The starting design was a 68-residue minibinder that laid two helices against a DUF7574 domain-containing protein from an unclassified Microbacterium. All structures were modelled rather than measured, so every effect on binding is a prediction.

Target: MSTLDDHYIQFEGSDDLDFVPVVDVDLGESYEWDEFHAWYSPSRRAYFWASGAGCSCNSFADDLRSLDDFENGRARADVMAALNRYFDGQYYDRSQQRADALYTVNAFRPTEATR

Starting design: SLAELEKLSEKLMELVFKFRDIIDELEEIKAKASPGEQAELQGIIMDLRAMKFMTEKEGKKVKKMMEQ

Backbone model:
């Protein structure tokens, strides 16, 4: 079961990725999308994430066609910073959603693969 | 049942990827087309993109039902 499939992300080699979900933020309504998603890869010892917003003329997954299309970083702090940048760009007050997302990332424990 | 919702979710995902494949092919055809043909192909592509987007939204609803 690929957690990338839950977001309709599929590309050559994506089925072999060992992405574990870290946080999922979905603020979209109706015919709009506005999303931030992050994963951790135990084999790569790194976090991967992507974010964006748009209308029904595209979707979150449309520009994620290879691993190089994801942002990445080795530390939880990299994801926290990215989340803060994502929420800093929000037009509406999303303080609760930001707090919940940061809490979720802070609670995440990297997998046993590093041992 | 949960099993039935899982099958529905998989079918919707297959449909999303079929839309993506068709759209990708149309983009390649459009890139080689005359300006008049490009405008018509762009209209078809945008309609298909909207259908794909709505299919993704329905798939997300089904996945949410599975969490209950």
């Amino acid at each position: 079961m690929s957690t990338l499939d839950d977001h309709y992300i599929q590309f050559e080699g994506s089925d072999d990725l060992d992405f574990v979900p870290v946080v999922d933020v979905d603020l979209g309504e109706s015919y709009e999308w506005d999303e931030f998603h992050a994963w951790y890869s135990p084999s790569r010892r790194a976090y991967f994430w992507a974010s964006g917003a748009g209308c029904s003329c595209n979707s979150f997954a449309d520009d994620l066609r290879s691993l190089d299309d994801f942002e990445n970083g080795r530390a939880r702090a990299d994801v926290m910073a990215a989340l803060n940048r994502y929420f800093d760009g929000q037009y509406y007050d999303r303080s609760q959603q930001r707090a919940d997302a940061l809490y979720t990332v802070n609670a995440f424990r990297p997998t046993e693969a590093t041992r | 049942s949960l099993a039935e919702l899982e099958k529905l979710s998989e079918k919707l995902m297959e449909l999303v990827f079929k839309f993506r494949d068709i759209i990708d092919e149309l983009e390649e055809i459009k890139a080689k087309a005359s300006p008049g043909e490009q405008a018509e192909l762009q209209g078809i592509i945008m309609d298909l993109r909207a259908m794909k987007f709505m299919t993704e939204k329905e798939g997300k609803k089904v996945k949410k039902m599975m969490e209950q």

On the binder's first helix, M13, V16 and F17 gathered around target Y8, while R20 and D24 met target R65. The second helix ran from target C57, past Y31 and W33, to the acidic E35 and D6. Each mutant was built on the best design so far, termed the baseline.

K57->L replaced a second-helix lysine that only grazed target G28, E29, S30 and E32. Introducing it was predicted to leave binding intact, and it was not kept. The leucine brushed only target S30, while binder F53 lost contact with target E32 and binder K60 with target Y8. These contacts apparently contributed little.

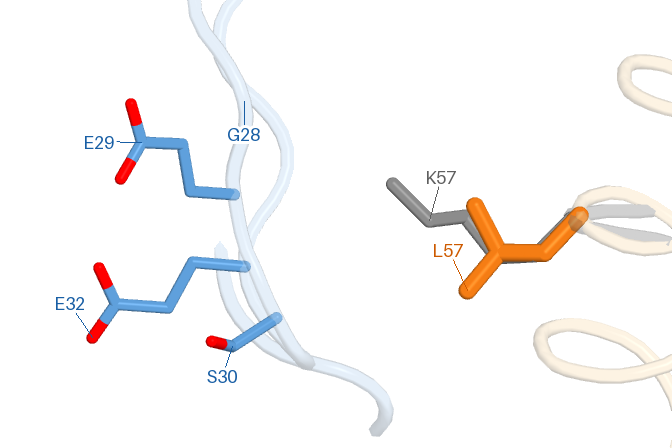
K57->L near target G28, E29, S30 and E32, with the old side chain gray, the new one orange and target residues blue. Throughout, dashed lines are the polar contacts of just the one model drawn; the text counts only contacts that most of the models share.

R20->L changed a first-helix arginine that hydrogen-bonded to the backbone of target Q10 and lay against target R65 despite their like charges. The computed outcome was a severely destabilized complex, with no reliable placement of the binder. Leucine cannot donate a side-chain hydrogen bond, which suggested that the link to the target backbone outweighed any repulsion.

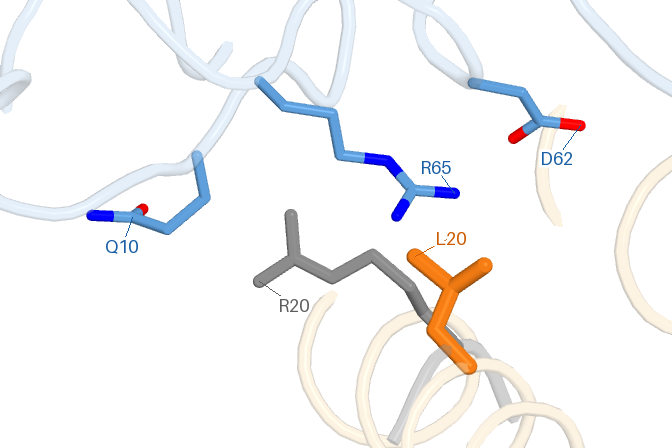
R20->L with target Q10, D62 and R65.

S9->F altered a first-helix serine with no consistent target contact. Following this mutation, the binder was expected to bind more tightly, and it became the baseline. F9 rested on target M1, D6 and Y8, and binder E56 gained a backbone hydrogen bond with Y8, although binder K60 lost Y8 and binder K63 lost its bond to the target D5 backbone. The ring may have helped by covering more surface.

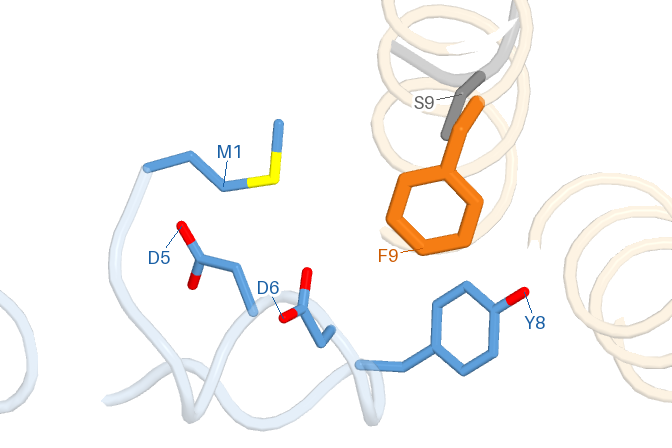
S9->F with target M1, D5, D6 and Y8.

E56->K reversed the charge of a second-helix glutamate that lay against target Y8, hydrogen-bonded to Y8 and S59, and sat near target D62. The modelled interface was much worse than the baseline's, and no dependable binding arrangement emerged. Although lysine might have paired with D62, a long, positive side chain seemed to fit poorly between Y8 and S59.

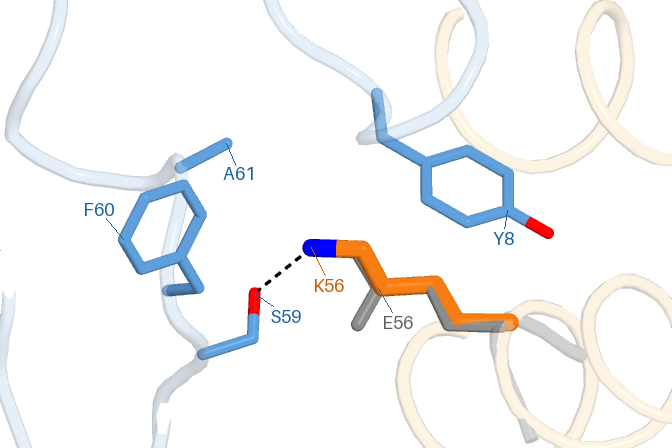
E56->K with target Y8, S59, F60 and A61.

R49->A shortened a second-helix arginine that touched target C57 and, in this baseline, formed a salt bridge with target D62. Predicted binding remained comparable, so the baseline stood. Alanine still reached C57. The salt bridge appeared dispensable, perhaps because binder K52 also paired with D62.

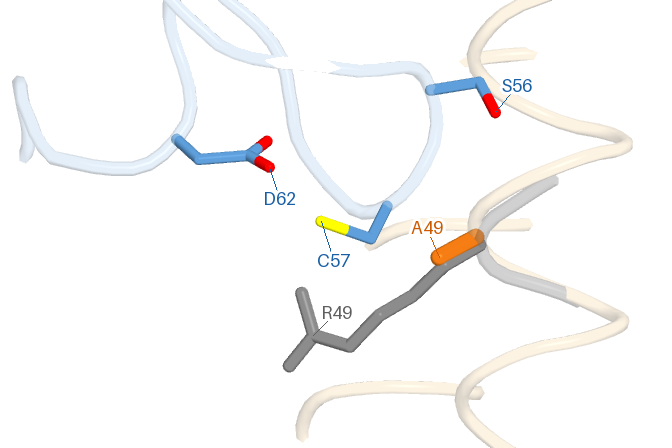
R49->A with target S56, C57 and D62.

M13->D/E56->K changed both the first-helix methionine lying on target M1, D5 and Y8 and the glutamate bonded to target Y8 and S59. Introducing the pair was predicted to lower binding sharply, and the binder had no convincing position. Aspartate could be repelled by target D5, but E56->K alone had been similarly damaging, so the effect of M13->D remained unknown.

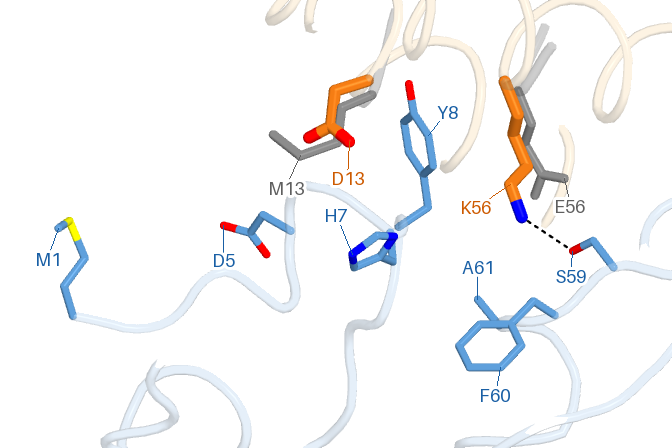
M13->D/E56->K with target M1, D5, H7, Y8, S59, F60 and A61.

A50->F enlarged a second-helix alanine that had only slight contact with target S56. The predicted outcome was a more stable complex, and the mutation was carried forward alongside F9. The new ring packed against target Y31 and S56, probably filling space that alanine had left open and extending the hydrophobic patch formed by binder F53 and M54.

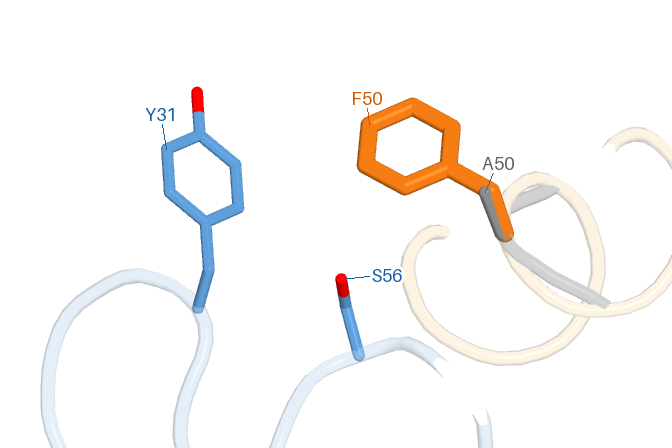
A50->F with target Y31 and S56.

G59->Y added a large side chain at a second-helix glycine that just reached target Y8. Following this change, the binder was expected to bind far less tightly, and it could not be placed reliably. There was probably no room for a tyrosine so close to Y8 and the binder residues surrounding it.

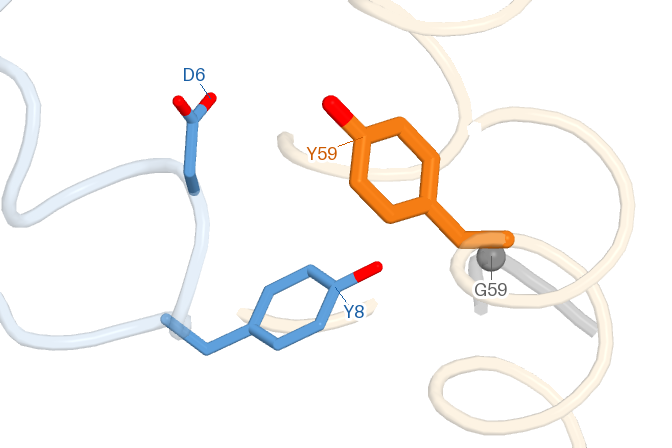
G59->Y with target D6 and Y8.

E56->L/K63->F replaced the glutamate at target Y8 and S59 and a second-helix lysine that touched and salt-bridged target D6. The computed interface was worse than that of the baseline, which was retained. L56 kept the packing and backbone bond with Y8, F63 lay on D6, and binder K60 gained a backbone bond with Y8. However, the D6 salt bridge disappeared, as did the bonds from binder positions 52 and 56 to S59. Lost polar contacts were a plausible cause, though neither mutation was isolated.

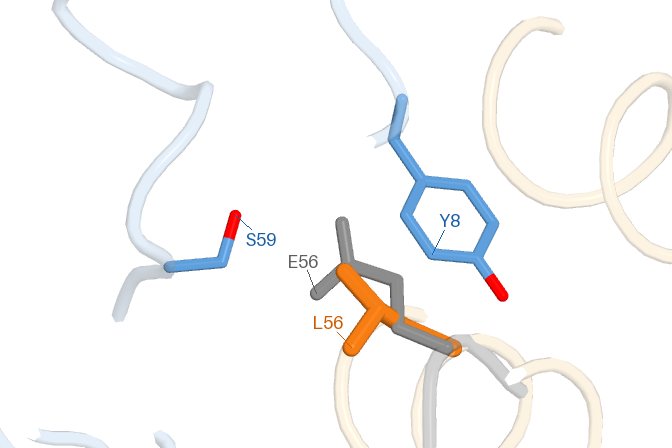
E56->L, from the double mutant, with target Y8 and S59.

I22->T changed a first-helix isoleucine that made no lasting contact with the target. Modelled binding remained comparable, and the mutation was not adopted. Threonine also stayed clear of the target, consistent with a position outside the interface.

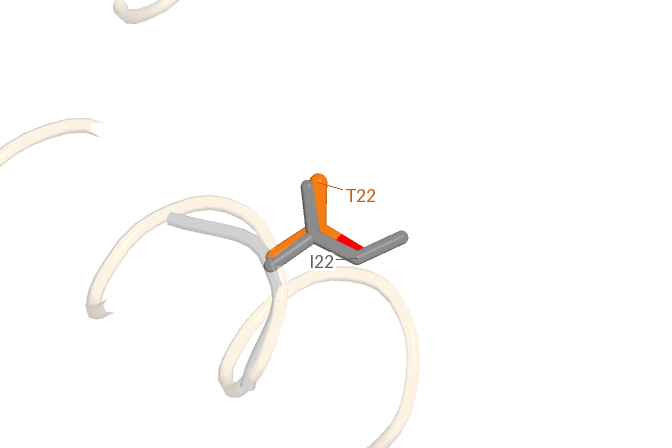
I22->T, with no target residue near enough to be drawn.

K52->H replaced a second-helix lysine that hydrogen-bonded to target S59 and formed a salt bridge with target D62. Introducing histidine was predicted to lower binding, so lysine was kept. H52 only skimmed both partners. Being shorter and mostly uncharged, it presumably lacked the reach and charge to engage them.

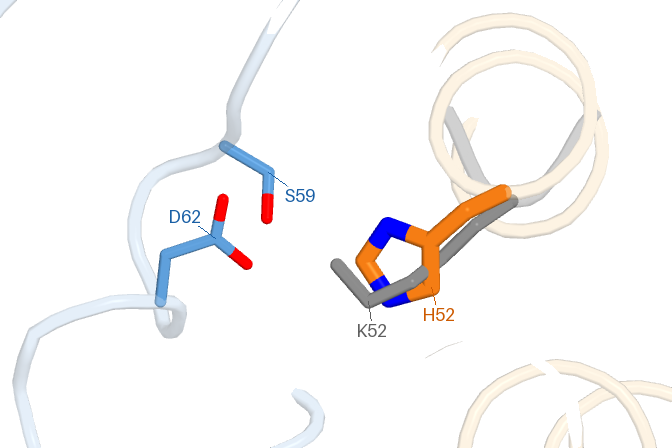
K52->H with target S59 and D62.

F9->D removed the first-helix ring, which now rested on target D6 and Y8. The complex was computed to be about as stable as before, and F9 stayed. Aspartate made no persistent contact, binder E56 lost its backbone bond with target Y8, and binder K63 moved onto Y8. The contacts did not explain why the ring had helped earlier yet could now be spared.

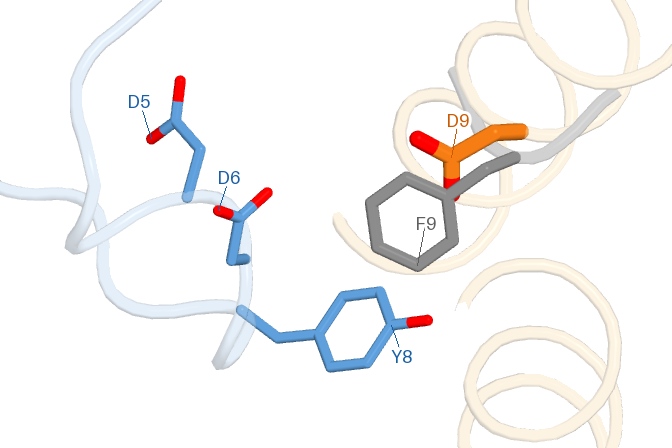
F9->D with target D5, D6 and Y8.

E10->S/M13->F changed two first-helix residues, a glutamate touching target M1 and the methionine on target M1, D5 and Y8. Following these mutations, the binder was expected to bind much less tightly, and both were discarded. S10 hardly reached M1, and binder F9 lost target D6, whereas F13 kept the methionine's partners and added target Q10. A rigid ring may have crowded the site, but the contacts neither accounted for so large a drop nor assigned it to one mutation.

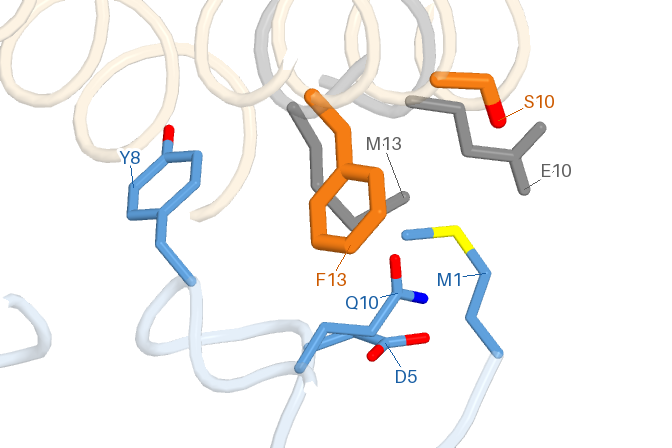
E10->S/M13->F with target M1, D5, Y8 and Q10.

F53->M replaced the second-helix ring seated against target Y31, E32, W33 and S56. The predicted interface was worse than the baseline's, and F53 was retained. Methionine kept the other partners but lost W33, while binder K57 shifted its hydrogen bond from the backbone of target S30 to that of E32. A broad aromatic face probably filled this site better than a flexible chain.

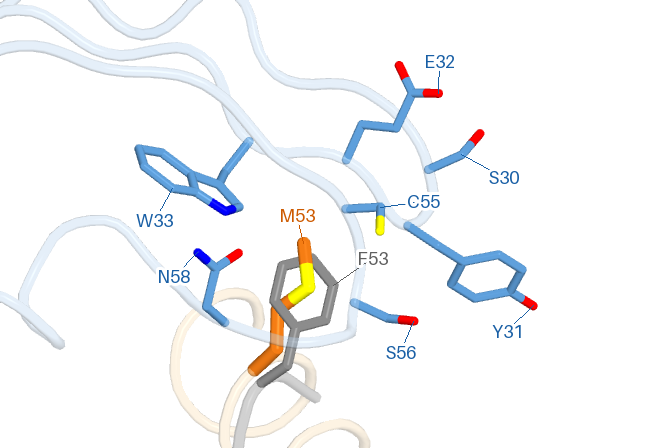
F53->M with target S30, Y31, E32, W33, C55, S56 and N58.

M13->K/K61->E changed the methionine on target M1, D5 and Y8 and a second-helix lysine without stable target contacts. Predicted binding improved, and both mutations entered the baseline. K13 still packed on D5 and Y8 and added salt bridges with target D5 and D6, while E61 stayed away from the target. Binder F17 gained contact with D5, and binder F9 lost Y8. Lysine plausibly suited the site by offering a hydrocarbon stem to the tyrosine and a charge to the aspartates, although it was not tested without K61->E.

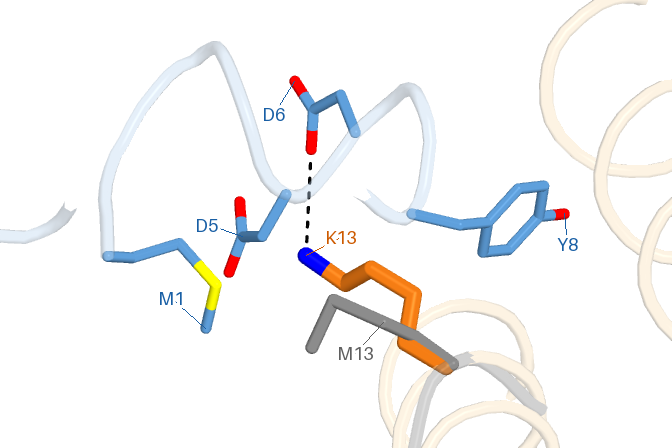
M13->K, from the double mutant, with target M1, D5, D6 and Y8.

T55->V/E56->I replaced a second-helix threonine that grazed target Y8 and the adjacent glutamate bonded to target Y8 and S59. Introducing the pair was predicted to leave binding intact, and the baseline was unchanged. V55 had no regular contact, and I56 packed on Y8 without either hydrogen bond. Binder K52 also lost its bond to S59, while binder K60 gained packing on target D26. The S59 bonds therefore seemed expendable here, perhaps offset by removing a negative charge near target D62.

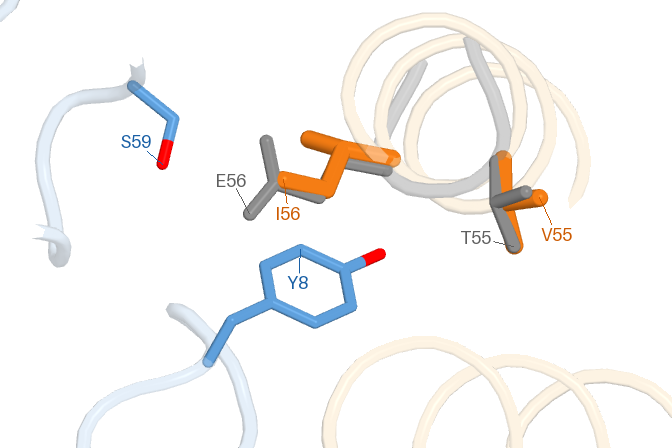
T55->V/E56->I with target Y8 and S59.

K60->R exchanged a second-helix lysine that now formed salt bridges with both target D26 and E35. The modelled outcome was a less stable complex, so lysine remained. Arginine paired only with E35, and added packing between binder K63 and target D6 did not compensate. Lysine's compact charged tip may have fitted better between the two carboxylates.

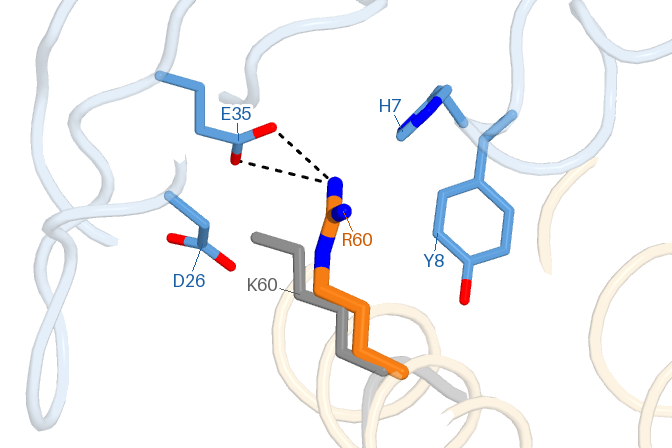
K60->R with target H7, Y8, D26 and E35.

K60->L/K63->A removed the second-helix charges paired with target D26 and E35 and with target D6, respectively. Following these mutations, the binder was expected to bind less tightly, and they were not kept. L60 only brushed target Y8 and D26, and A63 had no steady partner, although binder K57 gained a bond to the target E32 backbone. The lost salt bridges were the likely cause, but their separate shares were unresolved.

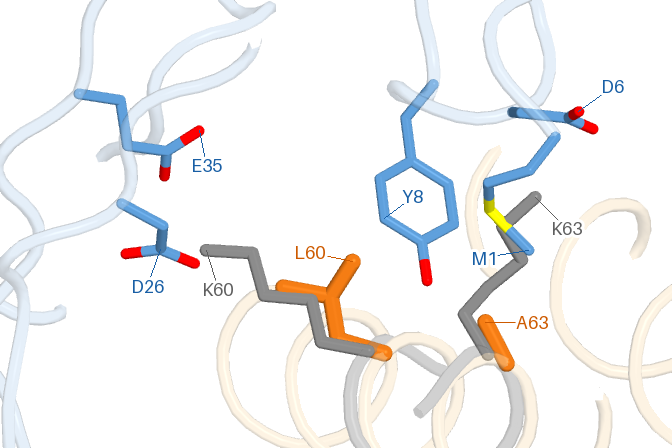
K60->L/K63->A with target M1, D6, Y8, D26 and E35.

The best design overall carried S9->F/M13->K/A50->F/K61->E. Its interface was modelled with confidence, and its predicted binding was far better than that of the starting design.

Final design: SLAELEKLFEKLKELVFKFRDIIDELEEIKAKASPGEQAELQGIIMDLRFMKFMTEKEGKEVKKMMEQ

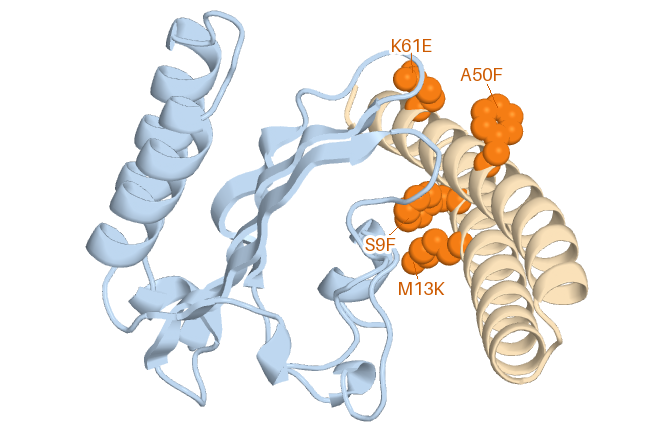
The final complex, with the target pale blue, the binder pale orange and side chains that differ from the start as orange spheres.

Overall, the predictions favored aromatic packing combined with well-placed positive charges. Binder F50 and F53 suited the target surface around Y31 and S56, with F53 also reaching W33. Binder R20 appeared important for its bond to the target Q10 backbone. Lysine was preferred at binder position 52 for target D62 and at 60 for target D26 and E35. It was also favored at 13 and 63 for target D5 and D6, although that evidence came from double mutants. Binder V16 and F17 packed on target Y8 but were never varied.

The models were more tolerant at binder positions 22, 49 and 57, gave mixed support for a ring at 9, and accepted isoleucine at 56 alongside V55. They argued most strongly against leucine at 20, lysine at 56, a bulky residue in place of G59, and the combination E10->S/M13->F. Even on this acidic target, positive charge was favored only at particular sites, and added bulk only where there seemed to be room for it.